The starting design is a 70-residue helical minibinder that lays its second and third helices against the target, an Activator of Hsp90 ATPase homologue 1/2-like C-terminal domain-containing protein from the Bacteroidota/Chlorobiota group. Nothing here rests on binding measurements: every structure and outcome is a prediction.

Target: MSKELFVRNNITINAPAAAVWDALVNPARTKQYMFGCETVSDWKKGSELLWKMIHEGKELIAVKGNIEEIIPGKRLIYTTIDPNSNIDDTSEKYLQVTYDLTEDNGQTLLQVSQGNYATVNEGERRFREAEEAGGWSALLEEIKKLVEAN

Starting design: SEEKLKKLDEELAKLKDEYTPEGLKLIRIFIVQIGKMKDPNRRKAIGAFLIDQKNVPLDVVEFLVGVMDN

The predicted pose of the binder on its target:
């Protein structure tokens, strides 16, 4: 059996899926919960996605990847890699993040997964430590708070 | 404090062979941001999307944050 190591968390947000979606893709919103990082993308399958921050007037790219699937208000799948690593790029593999949104009765279930850690350098340790730290739970609480405050 | 930030920078300098200069700059920014969190669950943000991408072991992250705490 192949090993699959995915961080998985979810949260119910008292808001329509459109409002949750805006928080996930709008750089003005991502900046508020993702350590000042703004998303930059054309938001089309195959497009690059950058997580960019401005610090003391300088642009830093914290994470890069590509959009693998996008269904506005419902699903986003994107890849991630550290563009600032000393590790040989040919040996490092991308992680994938999936957002799934399901709206019911004015509330939205946001489900997040990140993996497969079994395929990346030091992936078992990284997975175990991400799980010990609570995975996406703290970020999801921040997203909920941000969306519900509006 | 300036003294805690100077100590943080001394500890980060010991990691310069492990990370690129740009990587260390981002790690520093994230450590400072985590250190500002008063929530007892602030270390849970460590497993979040961005700092995990830098491949910094959790015990190292906790140590660096601890420099900011005393």
């Amino acid at each position: 059996m192949s090993k699959e190591l995915f961080v998985r968390n979810n949260i119910t947000i008292n808001a329509p899926a459109a409002a949750v979606w805006d928080a996930l893709v709008n750089p003005a919103r991502t900046k508020q919960y993702m350590f000042g990082c703004e998303t930059v993308s054309d938001w089309k399958k195959g497009s690059e996605l950058l997580w960019k921050m401005i610090h003391e007037g300088k642009e830093l790219i914290a994470v890069k990847g590509n959009i693998e699937e996008i269904i506005p208000g419902k699903r986003l799948i994107y890849t991630t890699i550290d563009p600032n690593s000393n590790i040989d790029d040919t040996s490092e593999k991308y992680l994938q993040v999936t957002y799934d949104l399901t709206e019911d009765n004015g509330q939205t279930l946001l489900q997040v997964s990140q993996g497969n850690y079994a395929t990346v350098n030091e992936g078992e340790r990284r997975f175990r430590e991400a799980e010990e730290a609570g995975g996406w739970s703290a970020l999801l609480e921040e997203i909920k708070k941000l969306v519900e405050a509006n | 404090s300036e003294e805690k930030l100077k100590k943080l920078d001394e500890e980060l300098a010991k990691l310069k062979d492990e990370y690129t200069p740009e990587g260390l700059k981002l790690i520093r920014i994230f450590i400072v941001q985590i250190g500002k969190m008063k929530d007892p669950n602030r270390r849970k943000a460590i497993g979040a999307f961005l700092i995990d991408q830098k491949n910094v072991p959790l015990d190292v992250v906790e140590f660096l944050v601890g420099v900011m705490d005393n």

Binder helix 2 covers target Met53, His55 and Leu60, while helix 3 reaches an aromatic-rich pocket and its polar rim. Each candidate mutates the incumbent, the best design so far, and is compared with it. Mutated residues belong to the binder, and their contact partners to the target.

Candidate 1 combines Phe49Ile, in the pocket formed by Met34, Trp51, Val63, Tyr78 and Trp136, with Leu58Lys, where leucine rests on Glu129. It scores level with the incumbent, which stays. Ile49 keeps only Met34 and Trp136, and Lys58 preserves the Glu129 contacts, so a smaller hydrophobic group appears tolerable in the pocket.

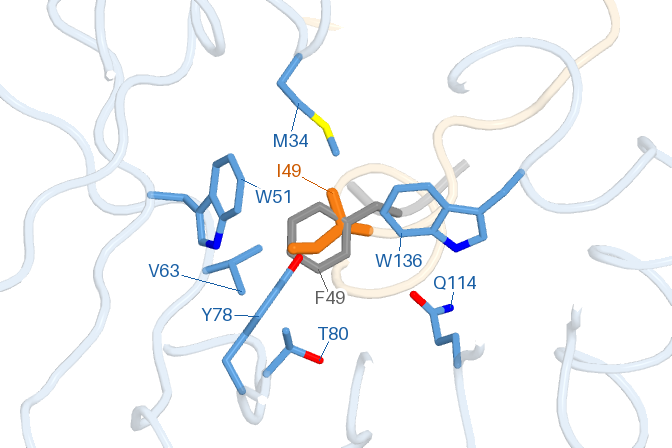
Phe49Ile with target Met34, Trp51 and Trp136; close-ups show old side chains gray, new ones orange and target residues blue. Only one of the repeated predictions is pictured each time, with dashes for its possible hydrogen bonds; the discussion ignores those that don't recur across predictions.

Candidate 2 makes Ile29Met, against Met53 and His55, and Leu50Tyr, against Met34, Phe35 and Cys37. The predicted loss is large. Met29 keeps its partners, but the binder shifts and Tyr50 hydrogen-bonds to Glu129 instead. Leucine's nonpolar site may not accommodate a long, hydroxyl-tipped ring.

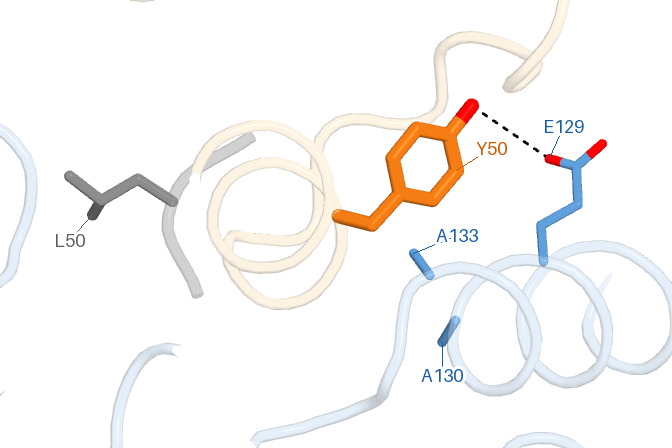
Leu50Tyr near target Glu129, Ala130 and Ala133, with the old binder laid onto the new pose.

In candidate 3, Gly23Tyr replaces a residue grazing Asn84, and Gln33Val one that hydrogen-bonds to the Phe35 backbone. It scores far below the incumbent. No reliable binding arrangement emerges, leaving the cause open, although valine cannot make glutamine's hydrogen bond.

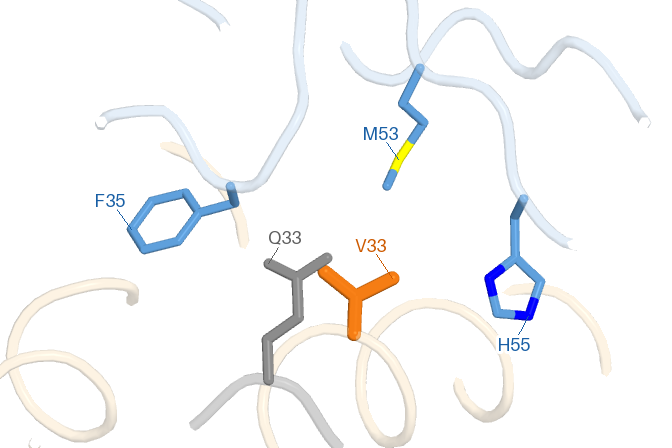
Gln33Val with target Phe35, Met53 and His55.

Candidate 4 joins Gln33Lys and Leu50Phe, both beside Phe35, to Asn55His, where asparagine hydrogen-bonds to Glu122 and Arg125. A predicted loss follows. Phe50 extends its packing to Ala62 and Val63, and His55 bonds to Glu92, Glu122 and Arg126. Lys33 lacks the bond to the Phe35 backbone, which may outweigh these additions.

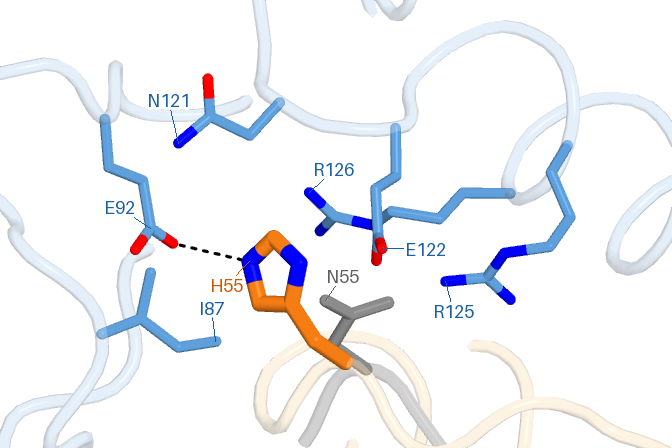
Asn55His with target Glu92, Glu122, Arg125 and Arg126.

Candidate 5 carries Lys44Tyr and Ala48Glu in helix 3, where lysine touches Ala133 and alanine lies just within reach of Gly135. The result is a large predicted loss. The binder moves, and neither new residue holds a steady contact. A carboxylate plausibly suits this largely nonpolar stretch poorly.

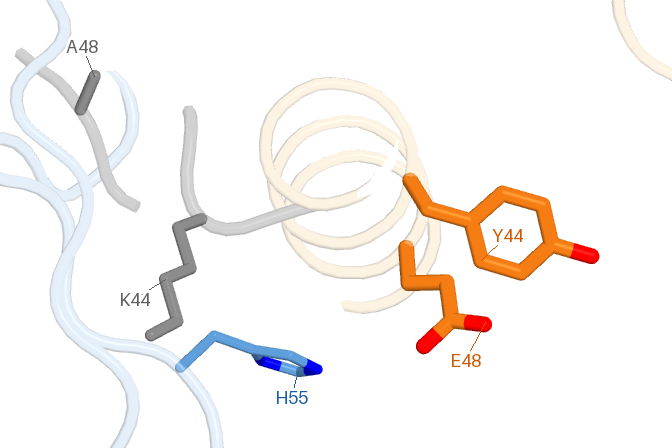
Ala48Glu and Lys44Tyr with target His55, the old binder laid onto the new pose.

Candidate 6 pairs Glu18Val, at the fringe near Asn86, with Glu22Gln, against Asn84. It scores below the incumbent. Val18 gains a backbone hydrogen bond with Asn86 and touches Ile87, while Gln22 reaches Leu60 and the Ile61 backbone. These contacts do not explain the loss.

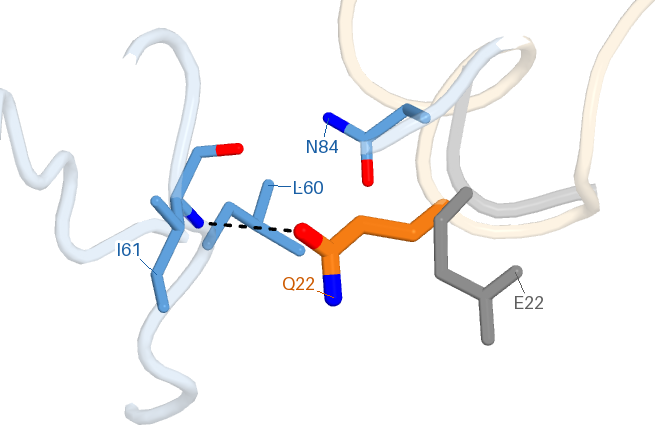
Glu22Gln with target Leu60, Ile61 and Asn84.

Gly47Ala and Ala48Leu make up candidate 7; the glycine has no steady partner, and the alanine skims Gly135. The prediction is a loss. Leu48 meets Ala130, Gly135 and Trp136, Ala47 adds no contact, and binder Phe30 leaves target Phe35. Extra bulk here may disturb packing elsewhere.

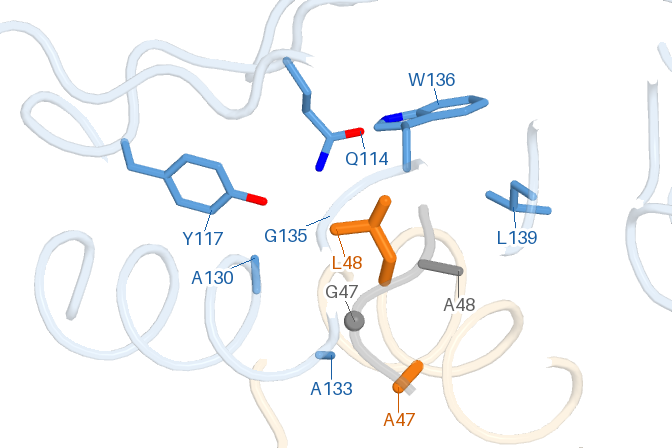
Ala48Leu and Gly47Ala with target Ala130, Gly135 and Trp136.

Candidate 8 introduces Ile29Thr beside Met53 and His55, Leu50Tyr beside Phe35, and Lys54Met, where lysine forms a salt bridge with Asp82 and bonds to the Ala62 backbone. This scores below the incumbent. Thr29 retains its partners and Met54 rests on Ala62, but Tyr50 has no stable contact, again suggesting that leucine's packing matters.

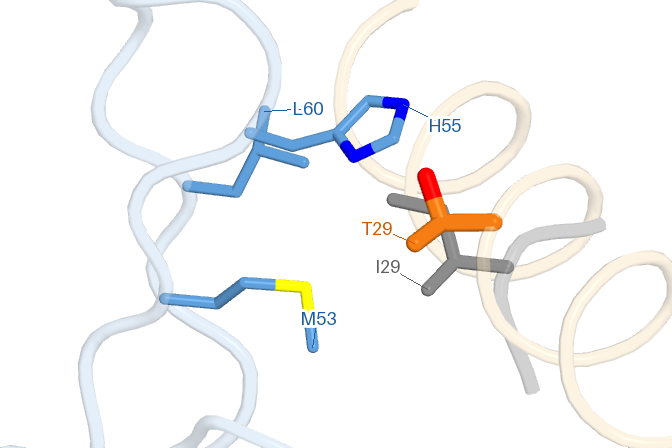
Ile29Thr with target Met53, His55 and Leu60.

Candidate 9 couples Arg43Leu, at a position without steady contact, to Ala48Met, near Gly135. It gives a predicted loss. Leu43 remains unengaged, while Met48 touches Ala130 and Ala133. Position 48 may favor a small residue, though no candidate changes it alone.

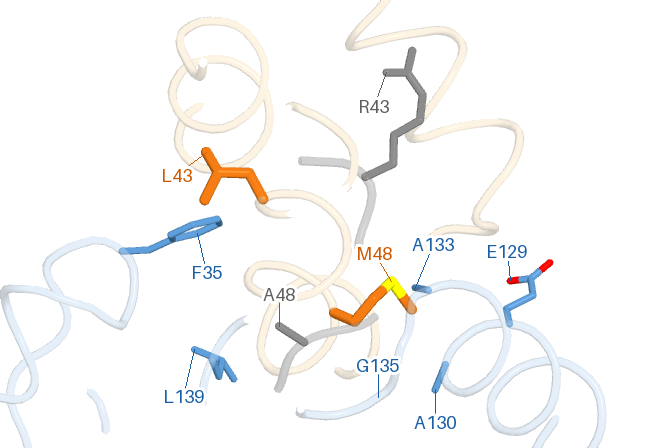
Ala48Met and Arg43Leu with target Ala130, Ala133 and Gly135.

In candidate 10, Leu50Gln alters the contact with Met34, Phe35 and Cys37, and Asn55Glu the bonds to Glu122 and Arg125. The design scores below the incumbent. The binder shifts, Gln50 only brushes Glu129, and Glu55 bonds to Ser85 but lies close to Asp82. Lost hydrophobic packing and charge repulsion probably both contribute.

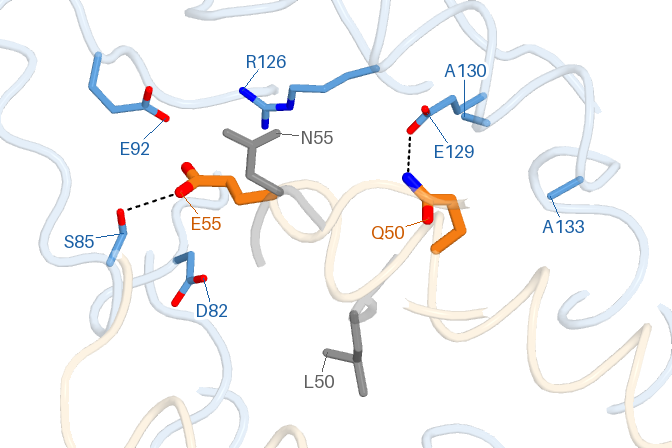
Asn55Glu and Leu50Gln with target Asp82, Ser85 and Glu129.

Candidate 11 makes Lys25Glu, on Leu60 and near the like-charged target Lys58, and Phe30Ile, on Phe35 and Met53. The predicted outcome is essentially unchanged, and the incumbent stands. Glu25 forms a salt bridge with target Lys58, whereas Ile30 scarcely reaches the ring's former partners. The two effects may cancel.

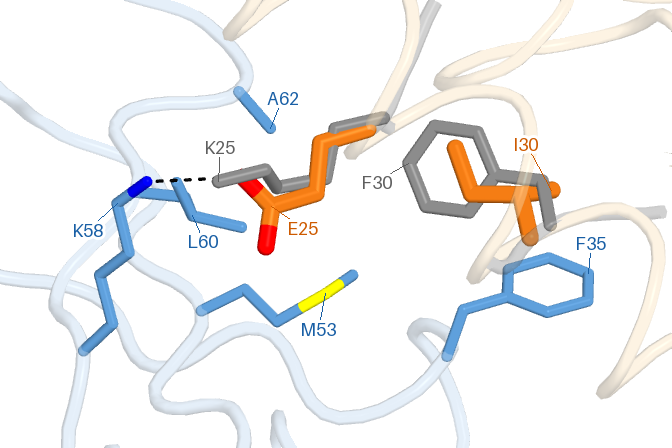
Lys25Glu and Phe30Ile with target Phe35, Met53 and Lys58.

Candidate 12 combines Gln53Arg, where glutamine touches Val63 and bonds to Thr80, with Asn55Trp, beside Glu122 and Arg125. A loss is predicted. Arg53 pairs with Asp82 and Trp55 lies on Asp82 and Ile87, but the original hydrogen bonds disappear, as do those from binder Asp52 to target Tyr117 and Arg126. The larger side chains seem to displace this polar network.

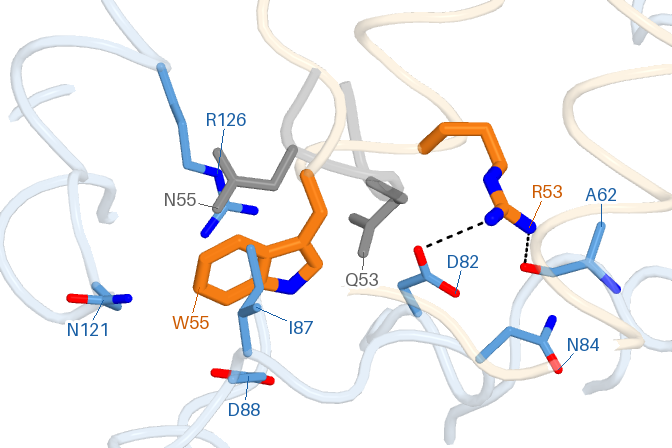
Gln53Arg and Asn55Trp with target Asp82, Ile87 and Arg126.

Candidate 13 carries Glu22Asp, against Asn84, and Leu26Phe, against Leu60 and Ala62. It scores above the incumbent and replaces it, so both mutations carry forward. Asp22 keeps its partner, while Phe26 adds Met53, Ile61 and Asn84. Farther away, binder Asp39 and Asn41 engage target Lys145 and Ala138. The ring probably covers the hydrophobic strand surface more fully, although its effect is not separated from that of Asp22.

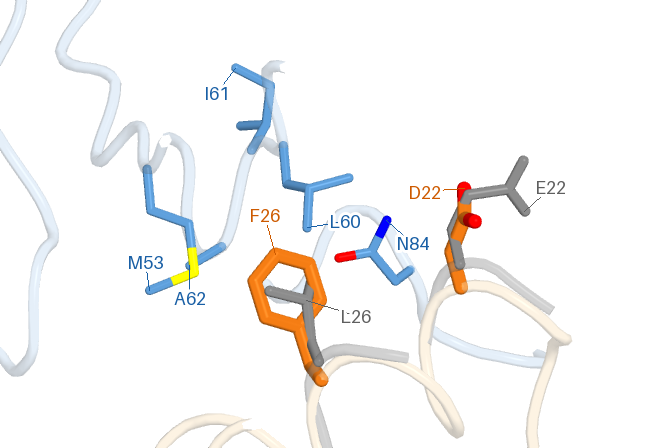
Leu26Phe and Glu22Asp with target Met53, Leu60, Ala62 and Asn84.

Candidate 14 makes Ala45Val, against Phe35 and Ala138, and Phe49Ser, where the ring now contacts Met34 and Val63. It scores far below the new incumbent. Val45 adds Leu139, Ser49 touches only Phe35, and binder Asp39 and Asn41 lose bonds to the target's C-terminal helix. Unlike isoleucine, serine probably leaves the pocket too empty, and valine may also crowd its site.

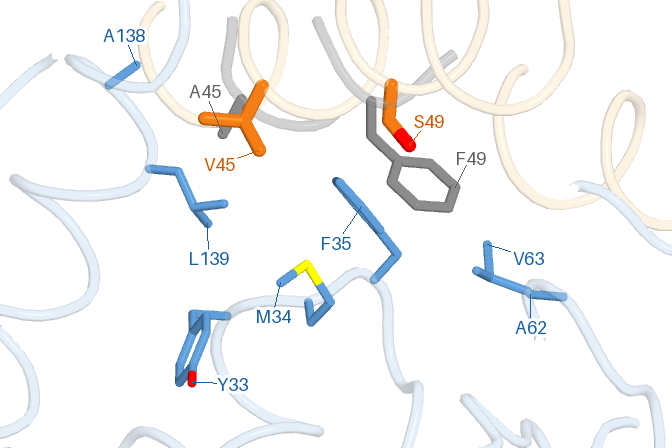
Ala45Val and Phe49Ser with target Met34, Phe35, Val63 and Ala138.

Candidate 15 pairs Gly23Ser, at the edge of Asn84, with Gln53Asn, where glutamine now bonds to both Thr80 and Gln114. The outcome is a predicted loss. Ser23 gains a hydrogen bond to the Asn84 backbone, but Asn53 retains only Val63, apparently being too short to reach the polar partners.

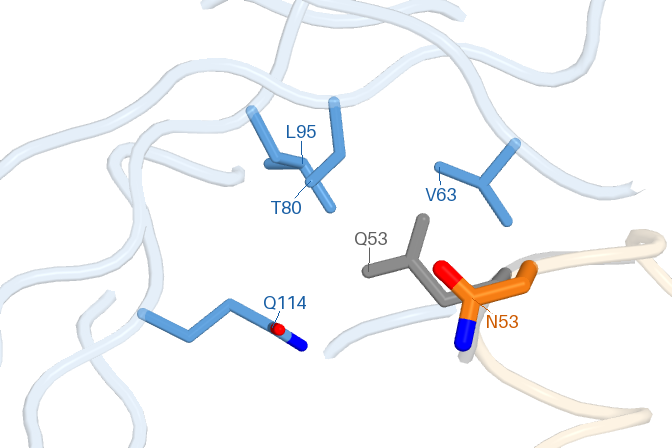
Gln53Asn with target Val63, Thr80 and Gln114.

Candidate 16 brings together Lys54Leu, where lysine engages Ala62, Asp82 and Asn84, and Val56Asp and Pro57Gln, in a loop that grazes Arg125 and Glu129. The predicted loss is large. The binder shifts, Leu54 hardly touches Asp82, and Gln57 has no steady partner. Asp56 pairs with Arg125 but also approaches Glu122; this repulsion and the loss of proline's rigidity may unsettle the loop.

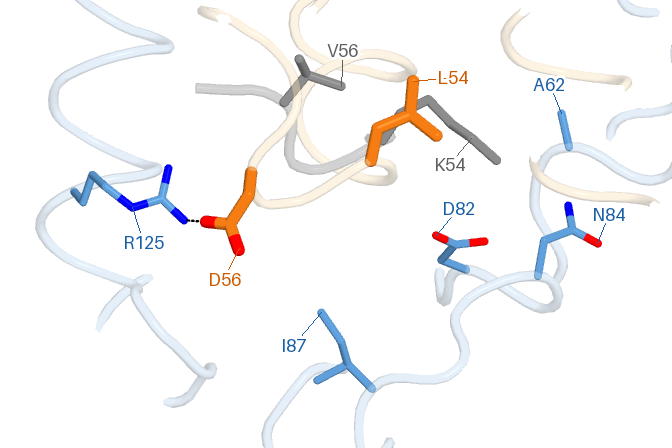
Lys54Leu and Val56Asp with target Ala62, Asp82 and Arg125.

Candidate 17 combines Asp52Met, where the backbone bonds to Arg126, Lys54Leu, beside Ala62, Asp82 and Asn84, and Leu58Lys, against Glu129 and Glu132. It yields a predicted gain and becomes the incumbent. Met52 packs against Val7, Ala130, Gly135 and Trp136, Leu54 rests on Ala62, and Lys58 adds a salt bridge with Glu132. Burying methionine is a plausible cause, but the three mutations act together. Lys54Leu also appears in candidate 16, so it need not cause a loss.

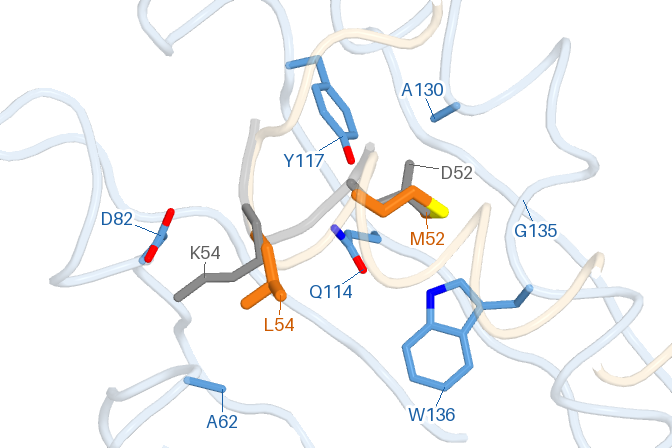
Asp52Met and Lys54Leu with target Ala62, Ala130, Gly135 and Trp136.

The best design overall is candidate 17, carrying Glu22Asp, Leu26Phe, Asp52Met, Lys54Leu and Leu58Lys. It scores far above the start, with a confidently predicted interface.

Final design: SEEKLKKLDEELAKLKDEYTPDGLKFIRIFIVQIGKMKDPNRRKAIGAFLIMQLNVPKDVVEFLVGVMDN

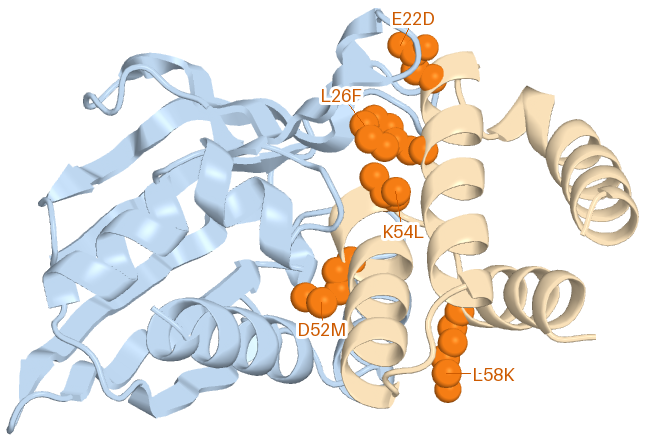
The final complex, with the target pale blue, the binder pale orange and side chains that differ from the start as orange spheres.

For this target, the predictions favor two hydrophobic anchors. Binder helix 2 uses Phe26, Ile29 and Phe30 to cover the target surface around Met53, Leu60 and Phe35. Helix 3 needs a sizeable nonpolar residue at 49, toward target Trp51, and does well with methionine at 52, toward target Trp136. Leucine remains preferred at 50, though it makes no notable contact in the final model.

Around these anchors, the favored design has glutamine at 33 for the target Phe35 backbone, glutamine at 53 for target Gln114, asparagine at 55 for target Asp82, Ser85 and Arg126, and lysine at 58 for target Glu132. Binder Asp39 and Arg42 pair with target Lys145 and Glu142, while position 54 can do without its charge. With the caveat that every mutation is tested in combination, the predictions disfavor enlarging binder Gly23 or Ala48, placing polar residues at 49 or 50, changing the length of Gln53, and putting acidic residues at 55 or 56. Additional contacts often bring no predicted gain when existing ones are given up.